The target is a protein containing a polymerase nucleotidyl transferase domain, and the sequence here may cover only that domain. The site combines a helical face with neighboring strands and loops.

Target sequence: MAAADEILSSIKSQVLAVVPGAKVLLFGSRAYGVPTSESDWDILILTEQPVDSAIKKNIHTNLFPLSVKIGAFINTLTVQKDDWENNPSYYSLHQTVKSRMVQA

Starting 79-residue minibinder: MELEELEKEIEKIESKKNLNPEDKRKLDFFKKFVKRLERKLKSIKKSDSPDAPYKLKRLKEQKDWLKFRVRLLAERVSQ

This is the structural model for those sequences.
């Protein structure tokens, strides 16, 4: 039984192993669309700590086996909470996802 | 951008005779992922959206991670 909730829980576990305390949110078709079994998993990761390339690499490394196992792409966006809230670069994405994200 | 070169690297690995079942699953995933990235790149290039530069940066990161994984598999099967 690889229900969507179980897959999302696995994603959360792998992300939290790299960035404890992060908020993990699902957006895109699996949150508020009509997904297929091959639809991407679009994941927003809001961290307390600054985000660098090492954190991004480690998250990708932890999620890669799961991506292969489920046969679907897990697309992560990792952003520090303050940056997400205050950086104008994320304004368009903010409007797209608004209150439709699902907390993992 | 090197998606065409990445496709050729994947084909080269696929031609090797020492592939185990896990290797084959990874190759199948890599082929799907490359096609997905190609479609996304074409879509972004035709977009006038204000977030297109951000989406392009994200796509380049995904491509770089795929290249890294393809090279790791290539090294393993070349031993």
């Amino acid at each position: 039984m690889a229900a969507a909730d179980e897959i999302l829980s696995s994603i959360k576990s792998q992300v939290l192993a790299v960035v404890p305390g992060a908020k993990v949110l699902l957006f895109g078709s699996r949150a508020y669309g009509v997904p297929t079994s091959e639809s991407d998993w679009d994941i927003l990761i809001l961290t307390e700590q600054p985000v660098d390339s090492a954190i991004k690499k480690n998250i990708h490394t932890n999620l890669f086996p799961l991506s292969v196992k489920i046969g679907a792409f897990i697309n992560t966006l990792t952003v520090q909470k303050d940056d997400w809230e205050n950086n104008p670069s994320y304004y368009s994405l903010h409007q797209t996802v608004k209150s439709r994200m699902v907390q993992a | 951008m090197e998606l065409e070169e990445l496709e050729k690297e994947i084909e080269k690995i696929e031609s090797k005779k020492n592939l185990n079942p896990e290797d084959k699953r990874k190759l199948d995933f890599f082929k799907k992922f490359v096609k997905r990235l190609e479609r996304k790149l074409k879509s972004i290039k035709k977009s006038d959206s204000p977030d297109a530069p951000y989406k392009l940066k994200r796509l380049k990161e995904q491509k770089d991670w795929l290249k890294f994984r393809v090279r790791l598999l290539a090294e393993r099967v070349s031993q």

On the target, the helical face runs from K56 to V68, the loops supply E38, D40 and G71 to F73, and the strands add D42 and N75. The binder meets them with its second and third helices. All structures and binding outcomes here come from computation, not experiment. Each candidate mutates the incumbent, the best binder so far, and is compared with it.

## Candidate 1: position 40

Problem: Binder K40, on helix 2, forms a salt bridge with target D40. What does K to R at position 40 do?

Solution: It is predicted to stabilize the complex and becomes the incumbent. R40 keeps the bridge, binder Q62 gains a hydrogen bond to target D40, and binder R36 shifts to target E38. Arginine's broader charged group may suit this acidic loop better.

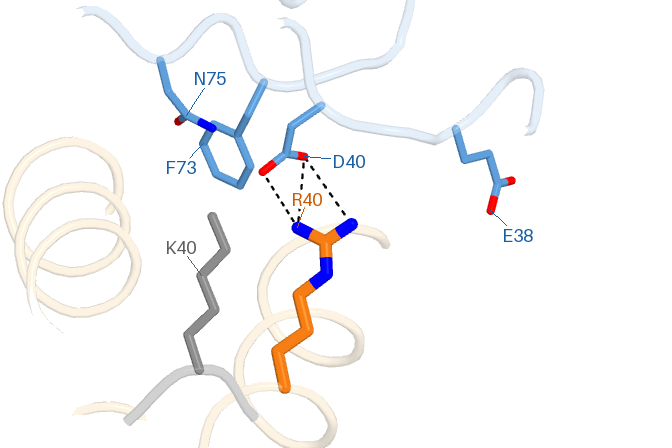
K to R at position 40 near target E38, D40, F73 and N75, with the old side chain gray, the new one orange and target residues blue. In every panel, a dashed line is a polar contact in that particular model; the discussion ignores those that don't recur across predictions.

## Candidate 2: positions 40 and 69

Problem: Binder R40 bridges to target D40, while R69, on helix 3, hydrogen-bonds to target H60 and rests on F64. What about R to I at position 40 with R to M at position 69?

Solution: The pair is predicted to destabilize the complex greatly. The binder shifts, I40 has no steady partner, and M69 keeps only target F64. The lost bridge is a plausible cause, though neither mutation is tested alone.

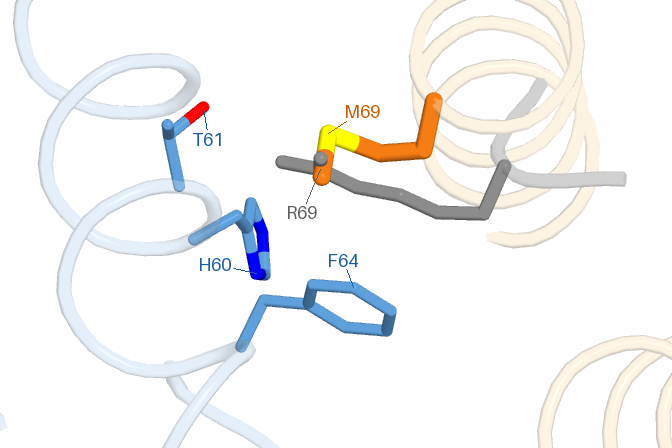
R to M at position 69 near target H60, T61 and F64.

## Candidate 3: position 29

Problem: Binder F29, on helix 2, lies against target F64, S67 and V68. How does F to Y at position 29 fare?

Solution: Destabilization is predicted, even though Y29 keeps those contacts, reaches target F73 and hydrogen-bonds to S67. The hydroxyl may be costly to bury in this largely nonpolar patch. Binder Q62 also loses its bond to target D40.

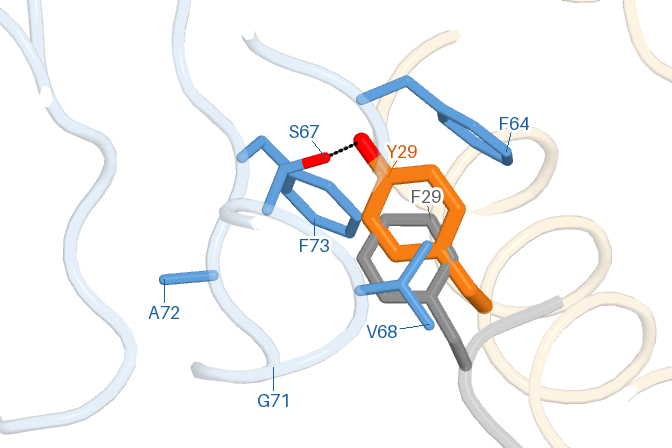
F to Y at position 29 near target F64, S67, V68 and F73.

## Candidate 4: positions 25 and 40

Problem: Binder R25, on helix 2, grazes target V68, and R40 pairs with target D40. What follows from R to K at position 25 with R to Q at position 40?

Solution: The complex is predicted to be strongly destabilized. K25 settles against target V68, but neutral Q40 only brushes D40. Both candidates that remove the charge at 40 suffer, suggesting it matters, though each carries a second mutation.

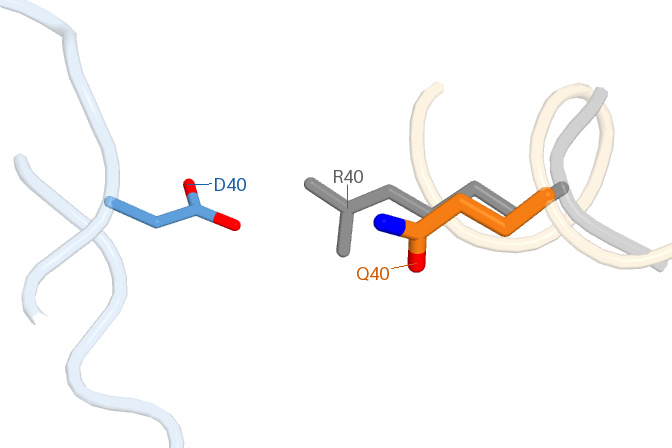
R to Q at position 40 near target D40, with the old binder laid onto the new pose.

## Candidate 5: positions 14 and 65

Problem: Binder E14, on helix 1, has no steady target contact, while W65, on helix 3, covers target K57 and H60. What happens with E to A at position 14 and W to Y at position 65?

Solution: Together they are predicted to destabilize the complex severely, and no reliable binding arrangement emerges. Losing tryptophan's broad ring is the likelier cause, but an effect on helix 1 cannot be excluded.

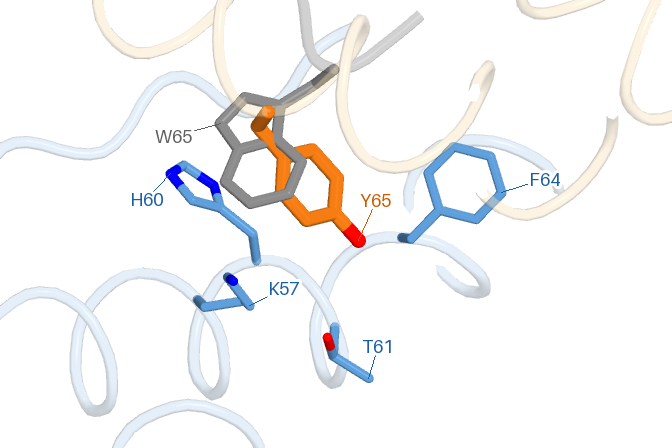
W to Y at position 65 near target K57, H60, T61 and F64.

## Candidate 6: positions 37 and 58

Problem: Binder L37, on helix 2, touches target F73. Binder R58, on helix 3, bridges to target D40 and D42 and leans on N75. What about L to K at position 37 with R to E at position 58?

Solution: A large destabilization is predicted, leaving the binder's placement uncertain. Either mutation could be responsible: one puts charge beside an aromatic ring, and the other brings an acid toward two aspartates.

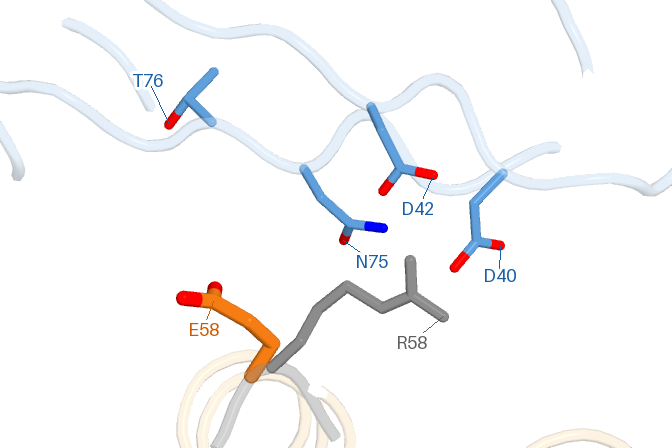
R to E at position 58 near target D40, D42, N75 and T76, with the variant laid onto the earlier design's pose.

## Candidate 7: positions 29 and 50

Problem: Binder F29 contacts target F64, S67 and V68, and P50, in a binder loop, skims target S92. How does F to Y at position 29 fare with P to N at position 50?

Solution: This combination is predicted to destabilize the complex. Y29 again hydrogen-bonds to target S67, while N50 finds no lasting contact. The result resembles tyrosine alone, which probably accounts for it.

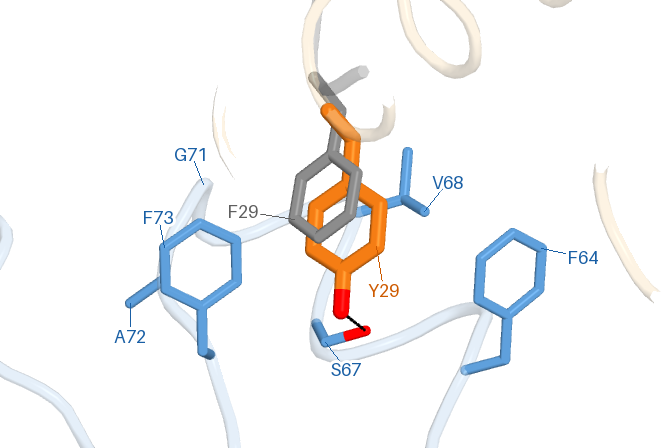
F to Y at position 29 near target F64, S67, V68 and F73.

## Candidate 8: position 65

Problem: Binder W65 rests on target K57 and H60. What does W to M at position 65 do?

Solution: This one mutation is predicted to destabilize the complex sharply, and the binder has no dependable placement. A slim, flexible chain apparently cannot replace tryptophan's flat surface.

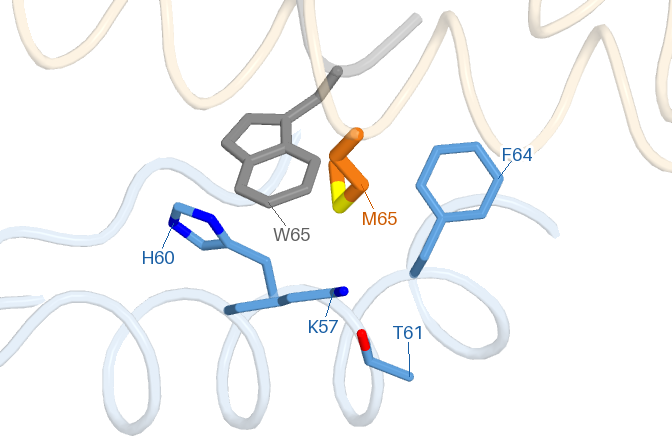
W to M at position 65 near target K57, H60, T61 and F64.

## Candidate 9: positions 33 and 69

Problem: Binder F33, on helix 2, touches target G71, A72 and F73. Binder R69 hydrogen-bonds to target H60 and touches F64. What about F to W at position 33 with R to F at position 69?

Solution: The pair is predicted to stabilize the complex and becomes the incumbent. W33 spans target F64 and F73, while F69 lies across H60, T61 and F64. More aromatic packing around target F64 may explain the gain, but the credit cannot be divided.

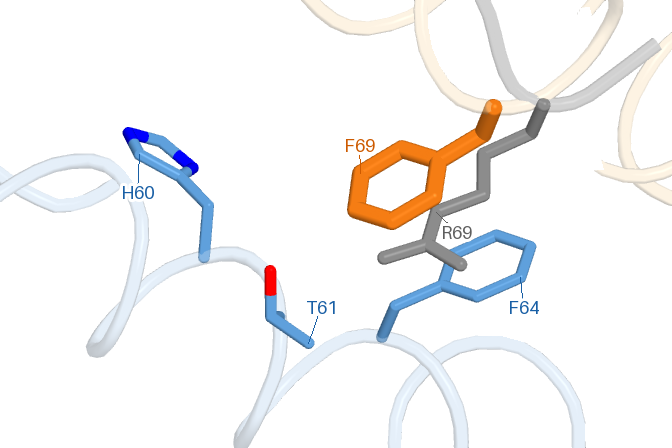
R to F at position 69 near target H60, T61 and F64.

## Candidate 10: position 25

Problem: Binder R25 makes only glancing contact with target V68. What comes of R to F at position 25?

Solution: The prediction is a strongly destabilized complex. F25 packs against target V68 while binder K26 loses its contact there, an exchange that does not explain so large a drop.

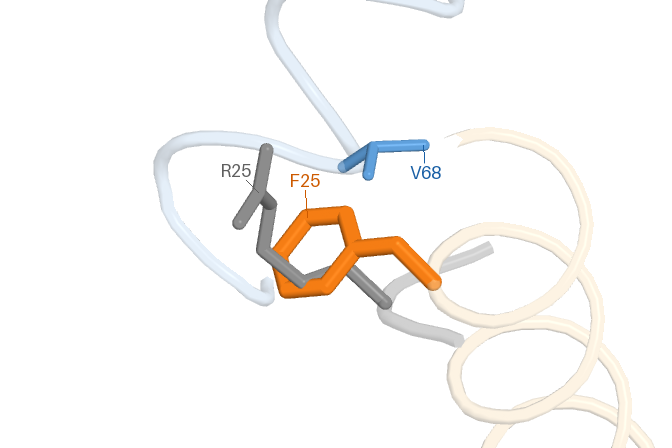
R to F at position 25 near target V68.

## Candidate 11: position 65

Problem: In this incumbent, binder W65 covers target K56, K57 and H60 and hydrogen-bonds to H60. How does W to T at position 65 fare?

Solution: It is predicted to destabilize the complex greatly. T65 still touches and hydrogen-bonds to target H60 but reaches neither lysine. The bond seems insufficient without a large ring's coverage.

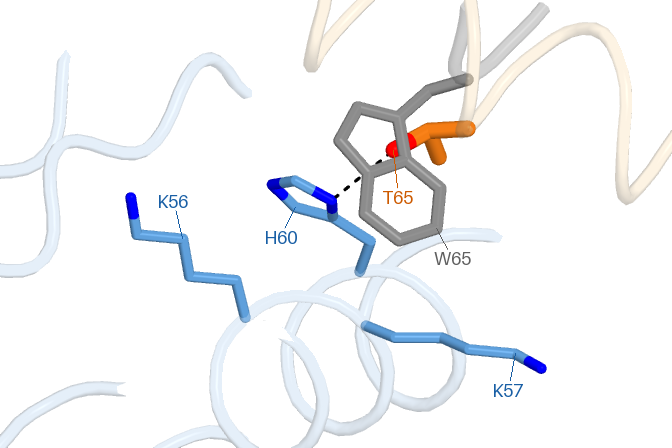
W to T at position 65 near target K56, K57 and H60.

## Candidate 12: positions 36 and 54

Problem: Binder R36, on helix 2, bridges to target D40 and touches F73. Binder Y54, on helix 3, grazes target L77 and L93. What about R to K at position 36 with Y to W at position 54?

Solution: Predicted stability is essentially unchanged, so the incumbent stays. K36 keeps the bridge and trades target F73 for a hydrogen bond to the E38 backbone. W54 packs against both leucines, while binder W33 loses target F64. Gains and losses may cancel.

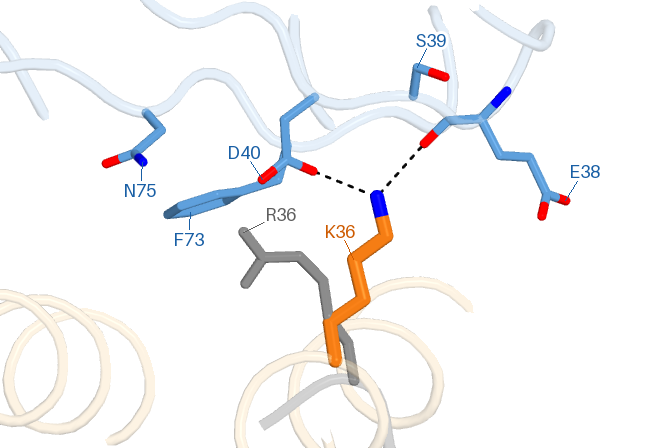
R to K at position 36 near target E38, D40 and F73.

## Candidate 13: position 58

Problem: Binder R58 now hydrogen-bonds to the backbone of target T76 and leans on L77. What does R to G at position 58 do?

Solution: The complex is predicted to be destabilized. G58 makes no steady target contact, and glycine may also loosen helix 3.

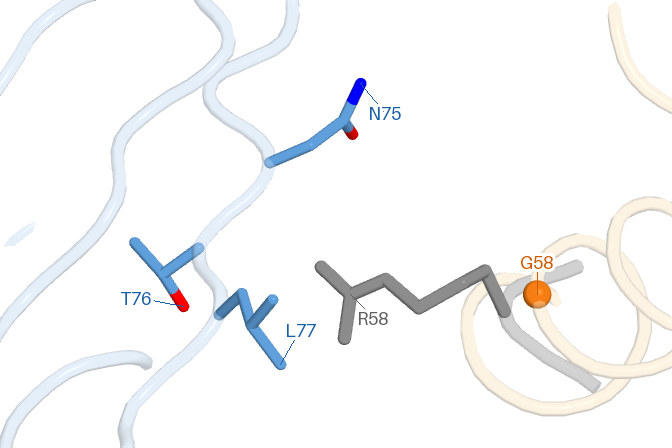
R to G at position 58 near target N75, T76 and L77.

## Candidate 14: positions 36 and 65

Problem: Binder R36 contacts target D40 and F73, while W65 covers target K56, K57 and H60. What follows from R to M at position 36 with W to F at position 65?

Solution: The pair is predicted to destabilize the complex. M36 keeps target F73 but loses the bridge, and F65 keeps the packing but loses the hydrogen bond to H60. Given the other results at 65, the smaller ring is a reasonable suspect, though it is not isolated.

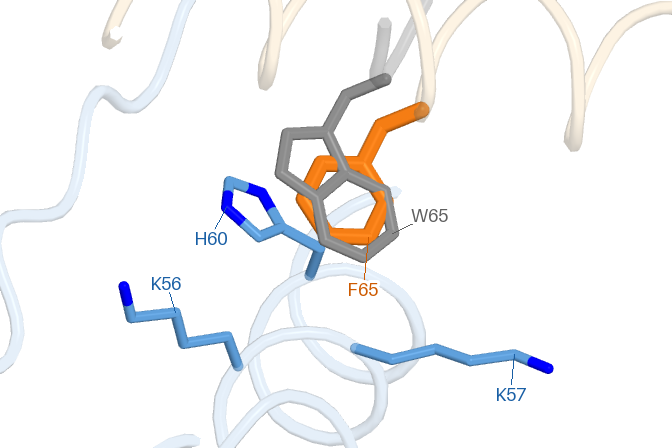
W to F at position 65 near target K56, K57 and H60.

## Candidate 15: position 51

Problem: D51, in a binder loop, just reaches target S92. What about D to E at position 51?

Solution: The mutation is predicted to leave stability about the same, and the incumbent remains. E51 touches target T96 instead. This peripheral contact probably contributes little.

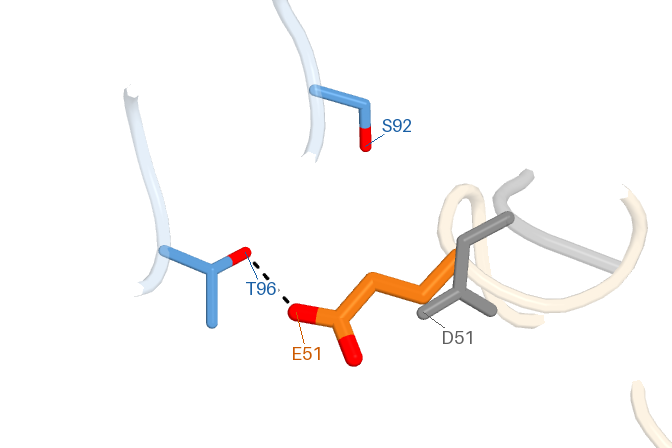
D to E at position 51 near target S92 and T96.

## Candidate 16: positions 33 and 36

Problem: Binder W33 spans target F64 and F73, and R36 bridges to target D40 and touches F73. What happens with W to M at position 33 and R to L at position 36?

Solution: Stabilization is predicted, making this the incumbent. M33 packs against target A72 and F73, and L36 against E38 and F73. Binder L37 gains contact with target F73, R39 bridges to target E38, and R40 hydrogen-bonds to that residue's backbone. Smaller nonpolar side chains may let helix 2 settle against both loops, though neither mutation is tested alone.

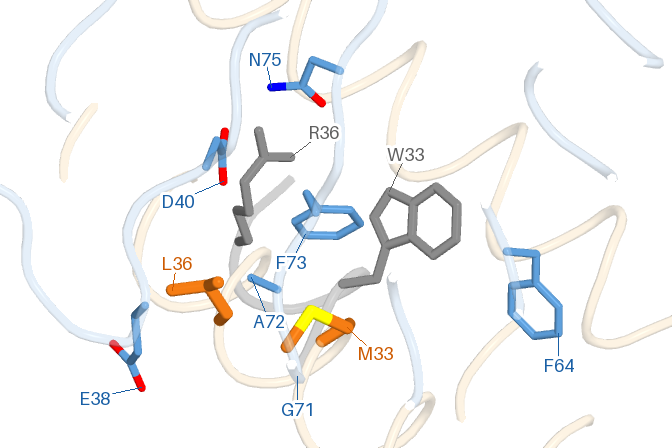
W to M at position 33 and R to L at position 36 near target E38, D40, F64, A72 and F73.

## What the target wants

Candidate 16 is the best overall, with a confidently modelled interface and a complex predicted to be far more stable than the starting one. It carries M33, L36, R40 and F69.

Final sequence: MELEELEKEIEKIESKKNLNPEDKRKLDFFKKMVKLLERRLKSIKKSDSPDAPYKLKRLKEQKDWLKFFVRLLAERVSQ

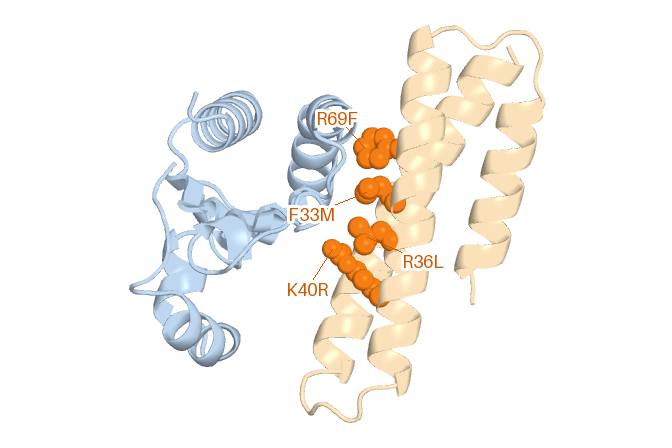
The final complex, with the target pale blue, the binder pale orange and side chains that differ from the start as orange spheres.

The predictions favor a nonpolar center. Binder F29, F30 and F69 gather around target F64, while M33, L36, L37 and L66 surround target F73. Tryptophan at binder position 65, against target K57 and H60, has the firmest support, since every candidate replacing it fares worse.

At the acidic edge, the predictions favor positive charge: binder R40 and R58 pair with target D40, R58 also reaches D42, and R39 meets E38. Binder position 36 can give up its charge, at least as leucine alongside M33.

They argue against shrinking binder W65, adding a hydroxyl at 29, placing phenylalanine at 25 or glycine at 58, and probably against neutralizing 40. The extra contacts tried at 51 and 54 bring no predicted gain.